# Substitutions in a Minibinder Against a Thioredoxin-Like Protein

The target was a bacterial thioredoxin-like fold domain-containing protein.

Target sequence: MKSVLMFMMPTCPYCQQAFNWMDELKKENSKFSDVEMKIIDETVHPDIADRYDYYYVPTYYVDGVKVHEGVASKEIVKNVYETALK

Starting minibinder sequence: QMSEPSARRLIYRGVQAMQHGESHDYEVRMLRRNRAVARKVFAEVRREEAGDPEFAAALDRLFEIVESNQ

Predicted structure:
């Protein structure tokens, strides 16, 4: 099972949309709850964020490989979970 | 002291927010607090994005706002 890093900002409405889809997806498929999702607030941990090559939030990395950057969708978030489970 | 990658993120987001009619007040405030690194990174991004005139125009507008006192 692969690790997921999610970069976010609390003030970003697109990040809140992504969190809502993450919650929905976990209710629909309990296997998604097994995925280790590390959520990094870049305003609190810029030292961690600076090690990654992204500009827009939310951004997801699976095992260090960027799988999405920017405004998401439920299908995009589902793909992040599915990628992590492979 | 704000890092160059952090300033770069704020600049790209500020441009995107401006282009989409969204608030960029946070980005402007943070860049104003960190003018030395902001100026350096603005110049770097300006050179990198010279081939994208809509981005470059928005970037120039953001820079003017950051350099102004209000």
């Amino acid at each position: 099972m692969k690790s997921v890093l999610m970069f976010m900002m609390p003030t970003c409405p697109y990040c809140q949309q992504a969190f809502n889809w993450m919650d929905e997806l976990k209710k629909e498929n309990s296997k998604f709850s097994d995925v280790e999702m590390k959520i990094i607030d870049e305003t609190v941990h810029p030292d961690i964020a600076d090690r990654y090559d992204y500009y827009y939030v939310p951004t997801y990395y699976v095992d260090g490989v960027k799988v999405h950057e920017g405004v998401a969708s439920k299908e995009i978030v589902k793909n992040v979970y599915e990628t992590a489970l492979k | 002291q704000m890092s160059e990658p952090s300033a770069r993120r704020l600049i790209y987001r500020g441009v995107q927010a401006m282009q989409h009619g969204e608030s960029h007040d946070y980005e402007v405030r943070m860049l104003r607090r960190n003018r030395a690194v902001a100026r350096k990174v603005f110049a770097e991004v300006r050179r990198e994005e010279a081939g994208d005139p809509e981005f470059a125009a928005a970037l120039d507008r953001l820079f003017e706002i950051v350099e102004s006192n209000q």

All structures and effects on binding were predicted by a computational model rather than measured.

## 1. R9→K

Binding under the binder substitution R9→K was predicted to be severely impaired. In the starting design, R9 on helix 1 formed salt bridges with target E42 and D50 and lay against target A49, Y54 and Y55. With lysine, the model found no reliable binding mode. Positive charge alone therefore seemed insufficient, perhaps because a single amine cannot span two carboxylates as arginine's broad guanidinium group can.

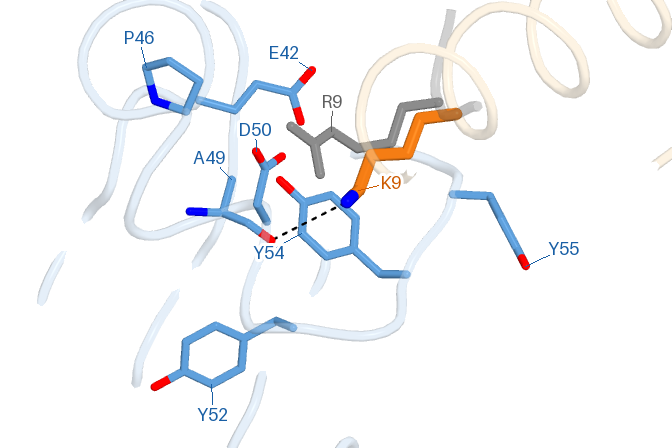
R9→K near target E42, D50 and Y55, with the old side chain gray, the new one orange and target residues blue. Throughout, dashed lines are the polar contacts of just the one model drawn; some don't hold up in repeat predictions, and the text doesn't count them.

## 2. R13→E

Per the model, binding after R13→E moved sharply downward relative to the running best. Binder R13, also on helix 1, had made a salt bridge with target E42 and a hydrogen bond to the backbone of target Y55. The mutant could not be placed with confidence, plausibly because glutamate brought a negative charge close to that of E42.

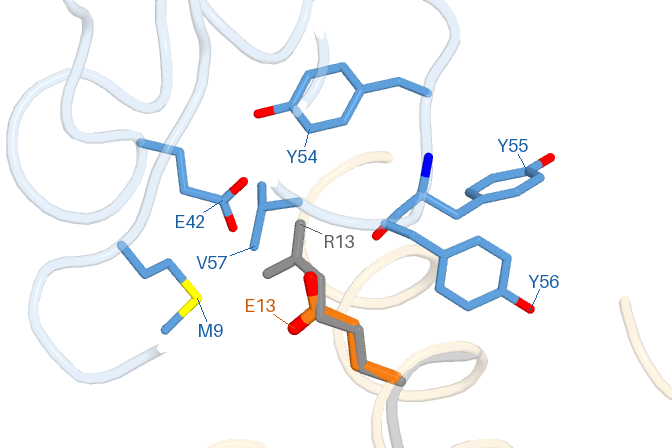
R13→E, overlaid on the earlier pose, near target E42 and Y55.

## 3. R9→N

R9→N yielded a binder expected to grip the target far less firmly than the running best. No dependable complex emerged. Asparagine can donate hydrogen bonds, but it is neutral and was probably too short to link target E42 and D50.

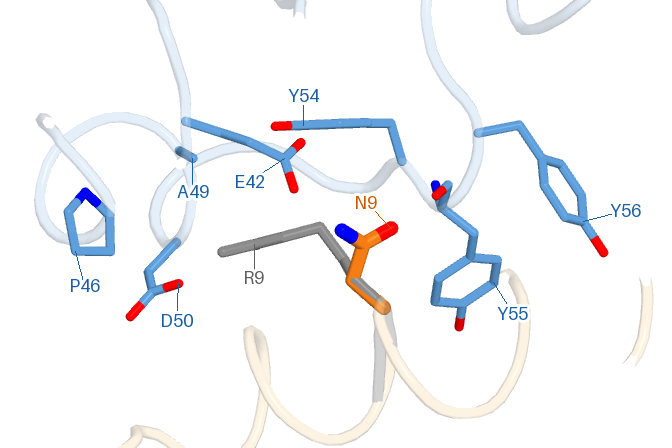
R9→N, overlaid on the earlier pose, near target E42 and D50.

## 4. R9→A

Our calculations indicated that R9→A strongly disfavored complex formation. The binder's placement became uncertain. A methyl group offers neither a charge for the target's acidic pair nor much surface for target A49, Y54 and Y55, and both losses may have contributed.

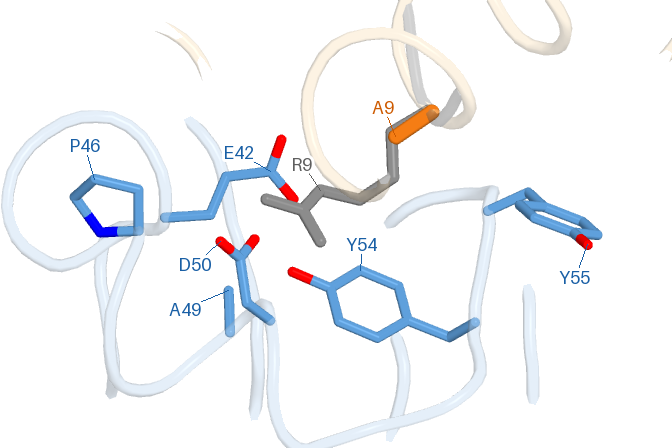
R9→A, overlaid on the earlier pose, near target A49, Y54 and Y55.

## 5. R9→M + Y12→L

Predicted binding under R9→M + Y12→L was greatly impaired. Binder Y12, on helix 1, had rested against target Y55 and Y56. The mutant lacked both that aromatic ring and the charge at position 9, and it had no well-defined pose. This comparison could not divide the loss between the substitutions.

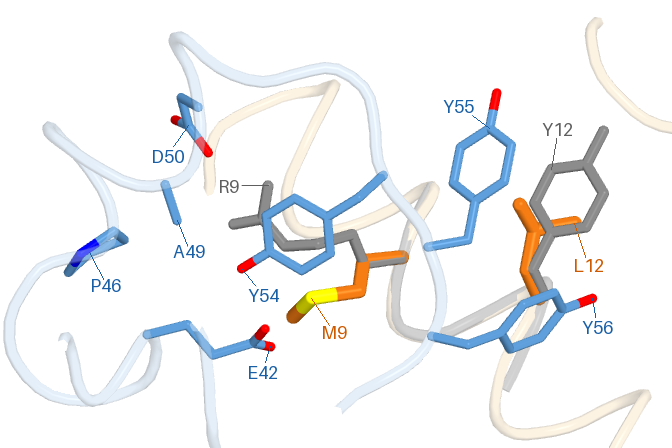
R9→M + Y12→L, overlaid on the earlier pose, near target E42, D50, Y55 and Y56.

## 6. R9→G + E22→V

After R9→G + E22→V, modelled binding fell far below that of the running best, and no trustworthy pose remained. Glycine removed the salt-bridging side chain and may have loosened helix 1. Valine could not supply the hydrogen bond that E22, in a binder loop, had made with target Y14. Given the earlier mutants, losing R9 was probably explanation enough.

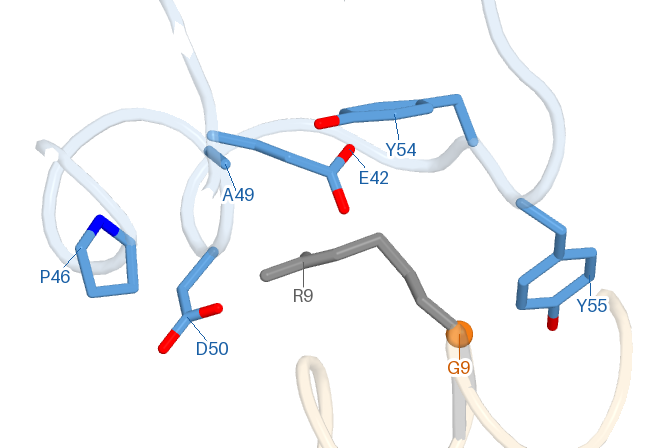
R9→G, overlaid on the earlier pose, near target E42 and D50.

## 7. R9→E

R9→E gave a binder predicted to hold the target much less firmly than the running best. The model did not settle on a bound arrangement. Reversing the charge presumably turned attraction to target E42 and D50 into repulsion.

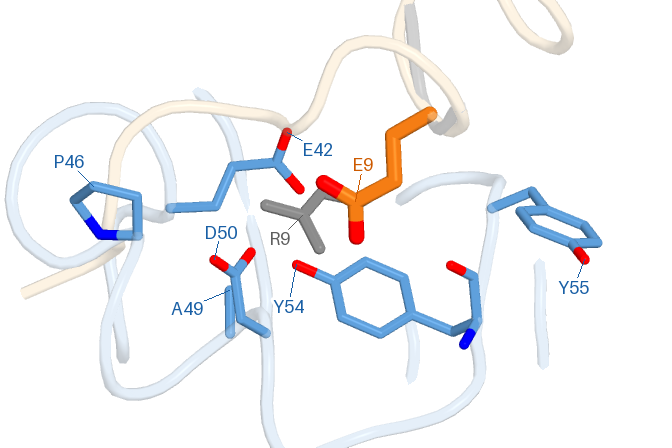
R9→E, overlaid on the earlier pose, near target E42 and D50.

## 8. Y26→D

The calculations indicated that Y26→D was roughly neutral toward complex formation. Binder Y26, on helix 2, had leaned on target M9, whereas aspartate made no persistent contact with the target. That packing thus appeared dispensable in this background. The substitution was not kept, and the starting design remained the running best.

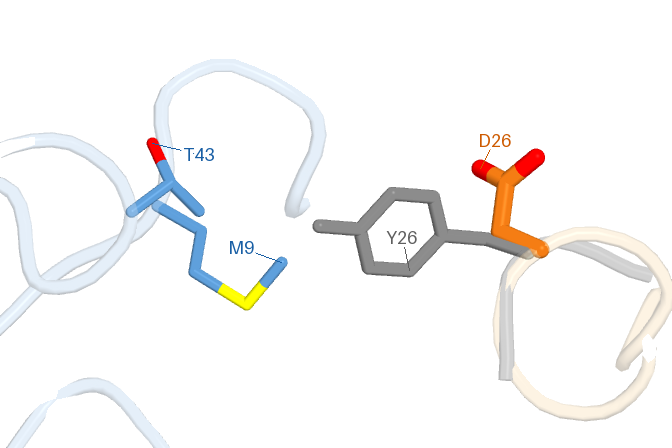
Y26→D near target M9 and T43.

## 9. S6→Y + R13→Y

Binding under S6→Y + R13→Y was computed to be badly impaired. On binder helix 1, S6 had hydrogen-bonded to target D50, while R13 had engaged target E42 and the Y55 backbone. The mutant had no reliable pose. Bulky rings may have crowded these polar sites, although neither substitution was tested alone.

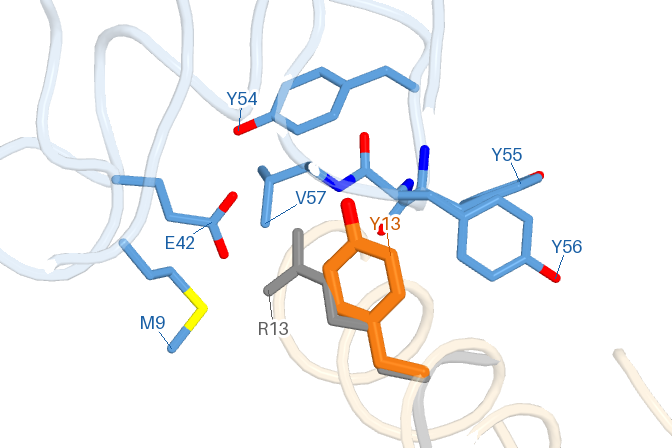
R13→Y, overlaid on the earlier pose, near target M9, E42 and Y55.

## 10. R9→Q

According to the model, R9→Q moved binding steeply downward from the running best, leaving the complex poorly defined. Glutamine reaches farther than asparagine, but its neutral amide apparently could not replace the salt bridges to target E42 and D50.

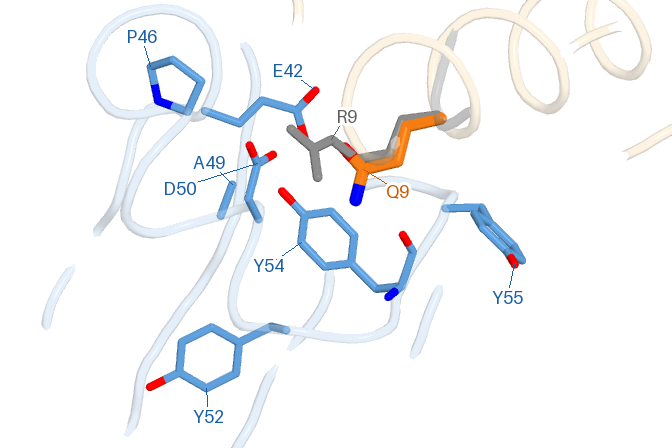
R9→Q, overlaid on the earlier pose, near target E42 and D50.

## 11. R9→M

R9→M alone yielded a binder with a far weaker predicted grip than the running best. Methionine mimics arginine's long nonpolar stem, yet no convincing pose formed, suggesting that packing without the charged tip was inadequate. This substitution could by itself account for the outcome of mutant 5, so the effect of Y12→L remained unknown.

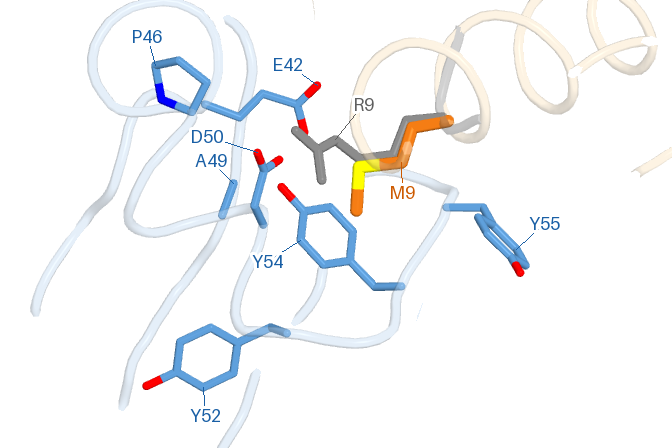
R9→M, overlaid on the earlier pose, near target E42, D50 and Y54.

## 12. R9→Y

Our calculations indicated that R9→Y heavily disfavored complex formation. An aromatic ring might in principle pack with target Y54 and Y55, but the model could not position this mutant reliably. Tyrosine's rigid shape and lack of charge probably suited the acidic site poorly.

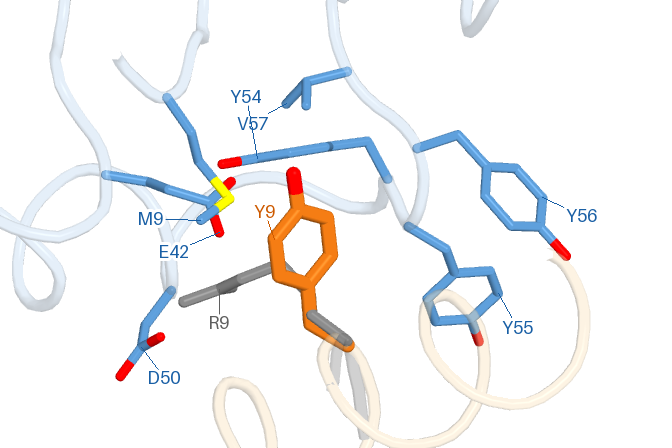
R9→Y, overlaid on the earlier pose, near target E42, D50, Y54 and Y55.

## 13. R13→T

Binding under R13→T was predicted to be improved. Threonine gave up the salt bridge to target E42 and the hydrogen bond to the target Y55 backbone, and only grazed target M9, Y55 and Y56. Elsewhere, binder Y26 gained packing against target T43. The local contacts did not explain the improvement, though a smaller, neutral side chain may have let the helices seat more comfortably. This mutant became the running best.

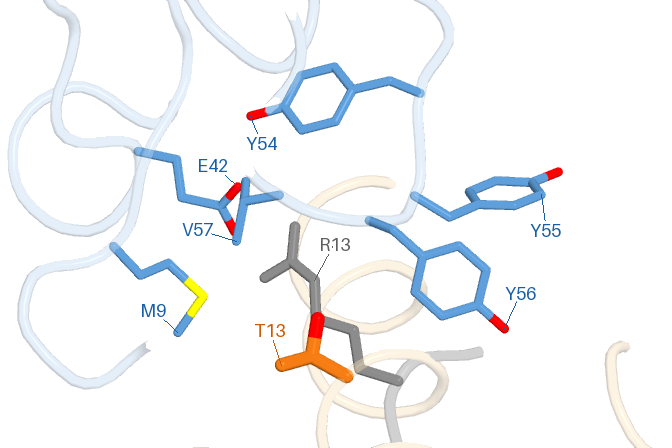
R13→T near target M9, E42, Y55 and Y56.

## 14. Y12→H

Per the model, binding after Y12→H dropped far below that of the new running best. Binder Y12 had lain against target Y55 and Y56, whereas the histidine mutant had no secure placement. The smaller, more polar ring may have been a poor match for these tyrosines.

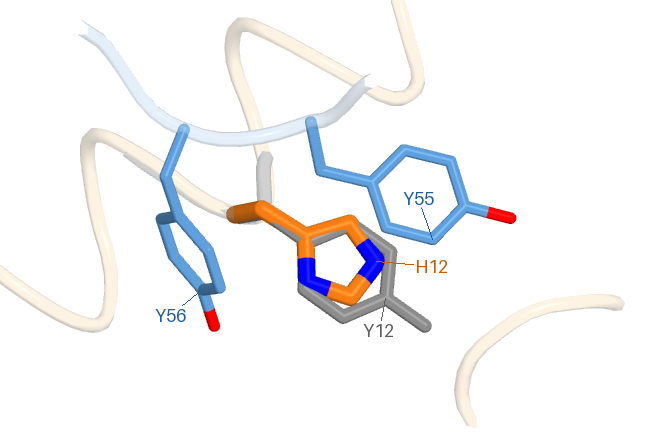
Y12→H, overlaid on the earlier pose, near target Y55 and Y56.

## 15. R8→P

R8→P produced a binder expected to hold the target far less firmly than the running best. Binder R8 had packed against target Y55, and with proline no dependable pose was found. Proline lacks a backbone amide hydrogen, so it may have distorted helix 1 as well as removing that contact.

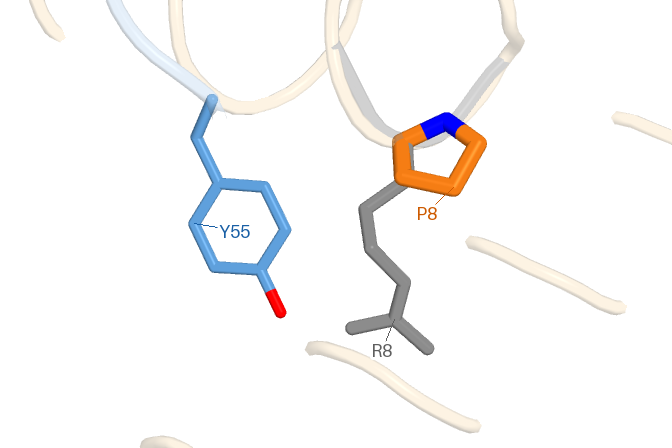
R8→P, overlaid on the earlier pose, near target Y55.

## 16. T13→Q + E22→V

The calculations indicated that T13→Q + E22→V favored complex formation. Where threonine had made only glancing contact, binder Q13 hydrogen-bonded to target E42 and the Y55 backbone, recovering the original arginine's partners without its charge. In the binder loop, V22 brushed target P13 and Y14, much as E22 had in the running best. Binder H20 also gained a hydrogen bond and packing with target Y14. The glutamine bonds offered a plausible explanation, but neither substitution was isolated, and both were carried forward.

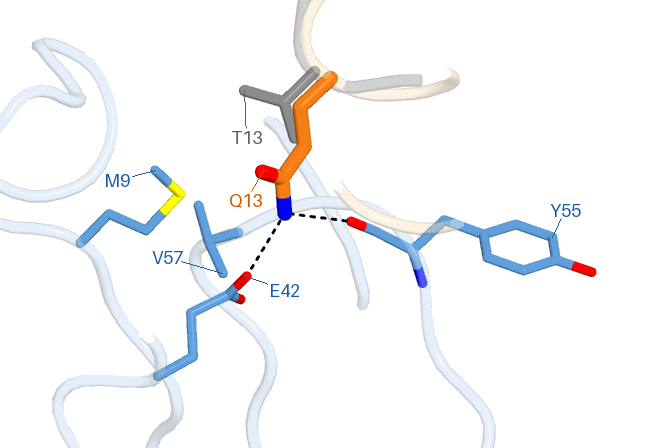
T13→Q near target E42 and Y55.

## 17. Y12→F

Predicted binding under Y12→F was severely impaired. Binder F12 still packed against target Y55 and Y56, and binder R8 even gained a hydrogen bond to target Y55, so the contacts did not account for the loss. Since phenylalanine lacks only tyrosine's hydroxyl, that group appeared to matter. Y12 was retained.

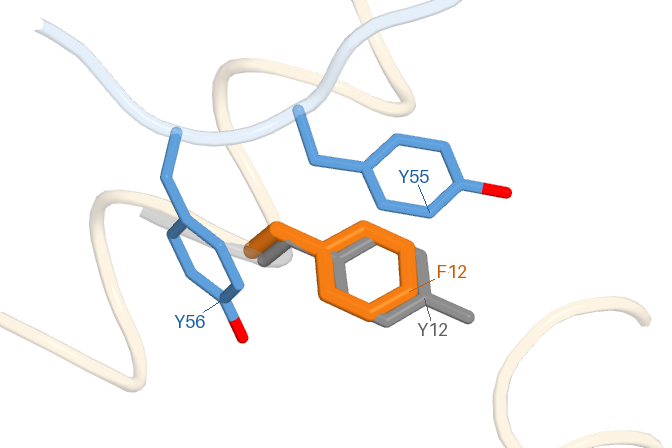
Y12→F near target Y55 and Y56.

## 18. A17→F

Per the model, binding after A17→F moved upward relative to the running best. Binder A17, on helix 1, had made no lasting contact with the target, whereas phenylalanine reached target C12 and Y14. Binder H20 lost its hydrogen bond and packing with target Y14, suggesting that the surface buried by the new ring more than compensated. The substitution was kept.

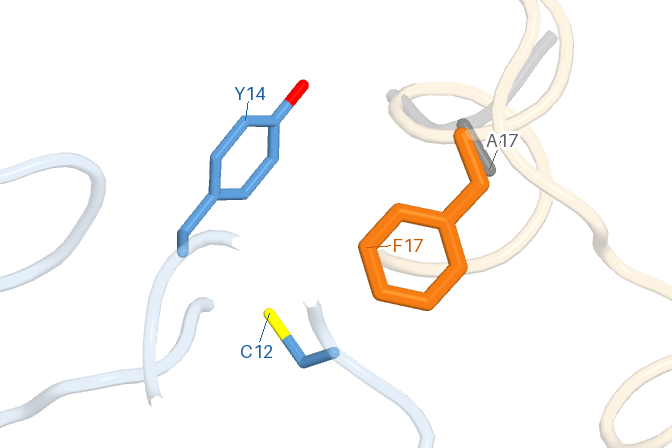
A17→F near target C12 and Y14.

## The final design and the target's preferences

The best design overall carried R13→Q + A17→F + E22→V. It was predicted to bind far better than the starting design, and its interface was modelled with confidence.

Final sequence: QMSEPSARRLIYQGVQFMQHGVSHDYEVRMLRRNRAVARKVFAEVRREEAGDPEFAAALDRLFEIVESNQ

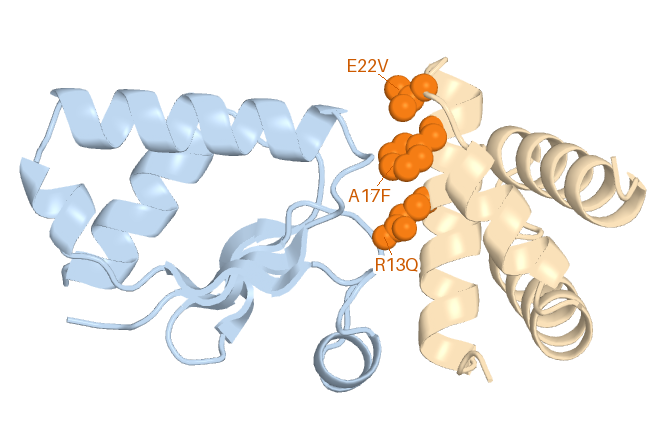
The final complex, with the target pale blue, the binder pale orange and the side chains of R13→Q + A17→F + E22→V as orange spheres.

The predictions favored an interface carried by binder helix 1, with arginine at position 9 bridging target E42 and D50, and tyrosine at position 12 against target Y55 and Y56. At position 13 they favored a neutral polar side chain of modest size, with glutamine able to bond to target E42 and the Y55 backbone. At position 17 they preferred phenylalanine to alanine, its ring covering target C12 and Y14.

Around this core, binder S3, P5 and S6 met target D50, R8 met target Y55, and Q16 met target Y56. Binder V22 rested on target P13, and Y26 on target M9 and T43. The individual value of these contacts was less clear, and position 26 had tolerated aspartate in the starting design.

The predictions argued against replacing binder R9 or Y12, even with their close relatives lysine and phenylalanine. They also disfavored a negative charge at position 13, tyrosines at positions 6 and 13 together, and proline at position 8 within the binding helix.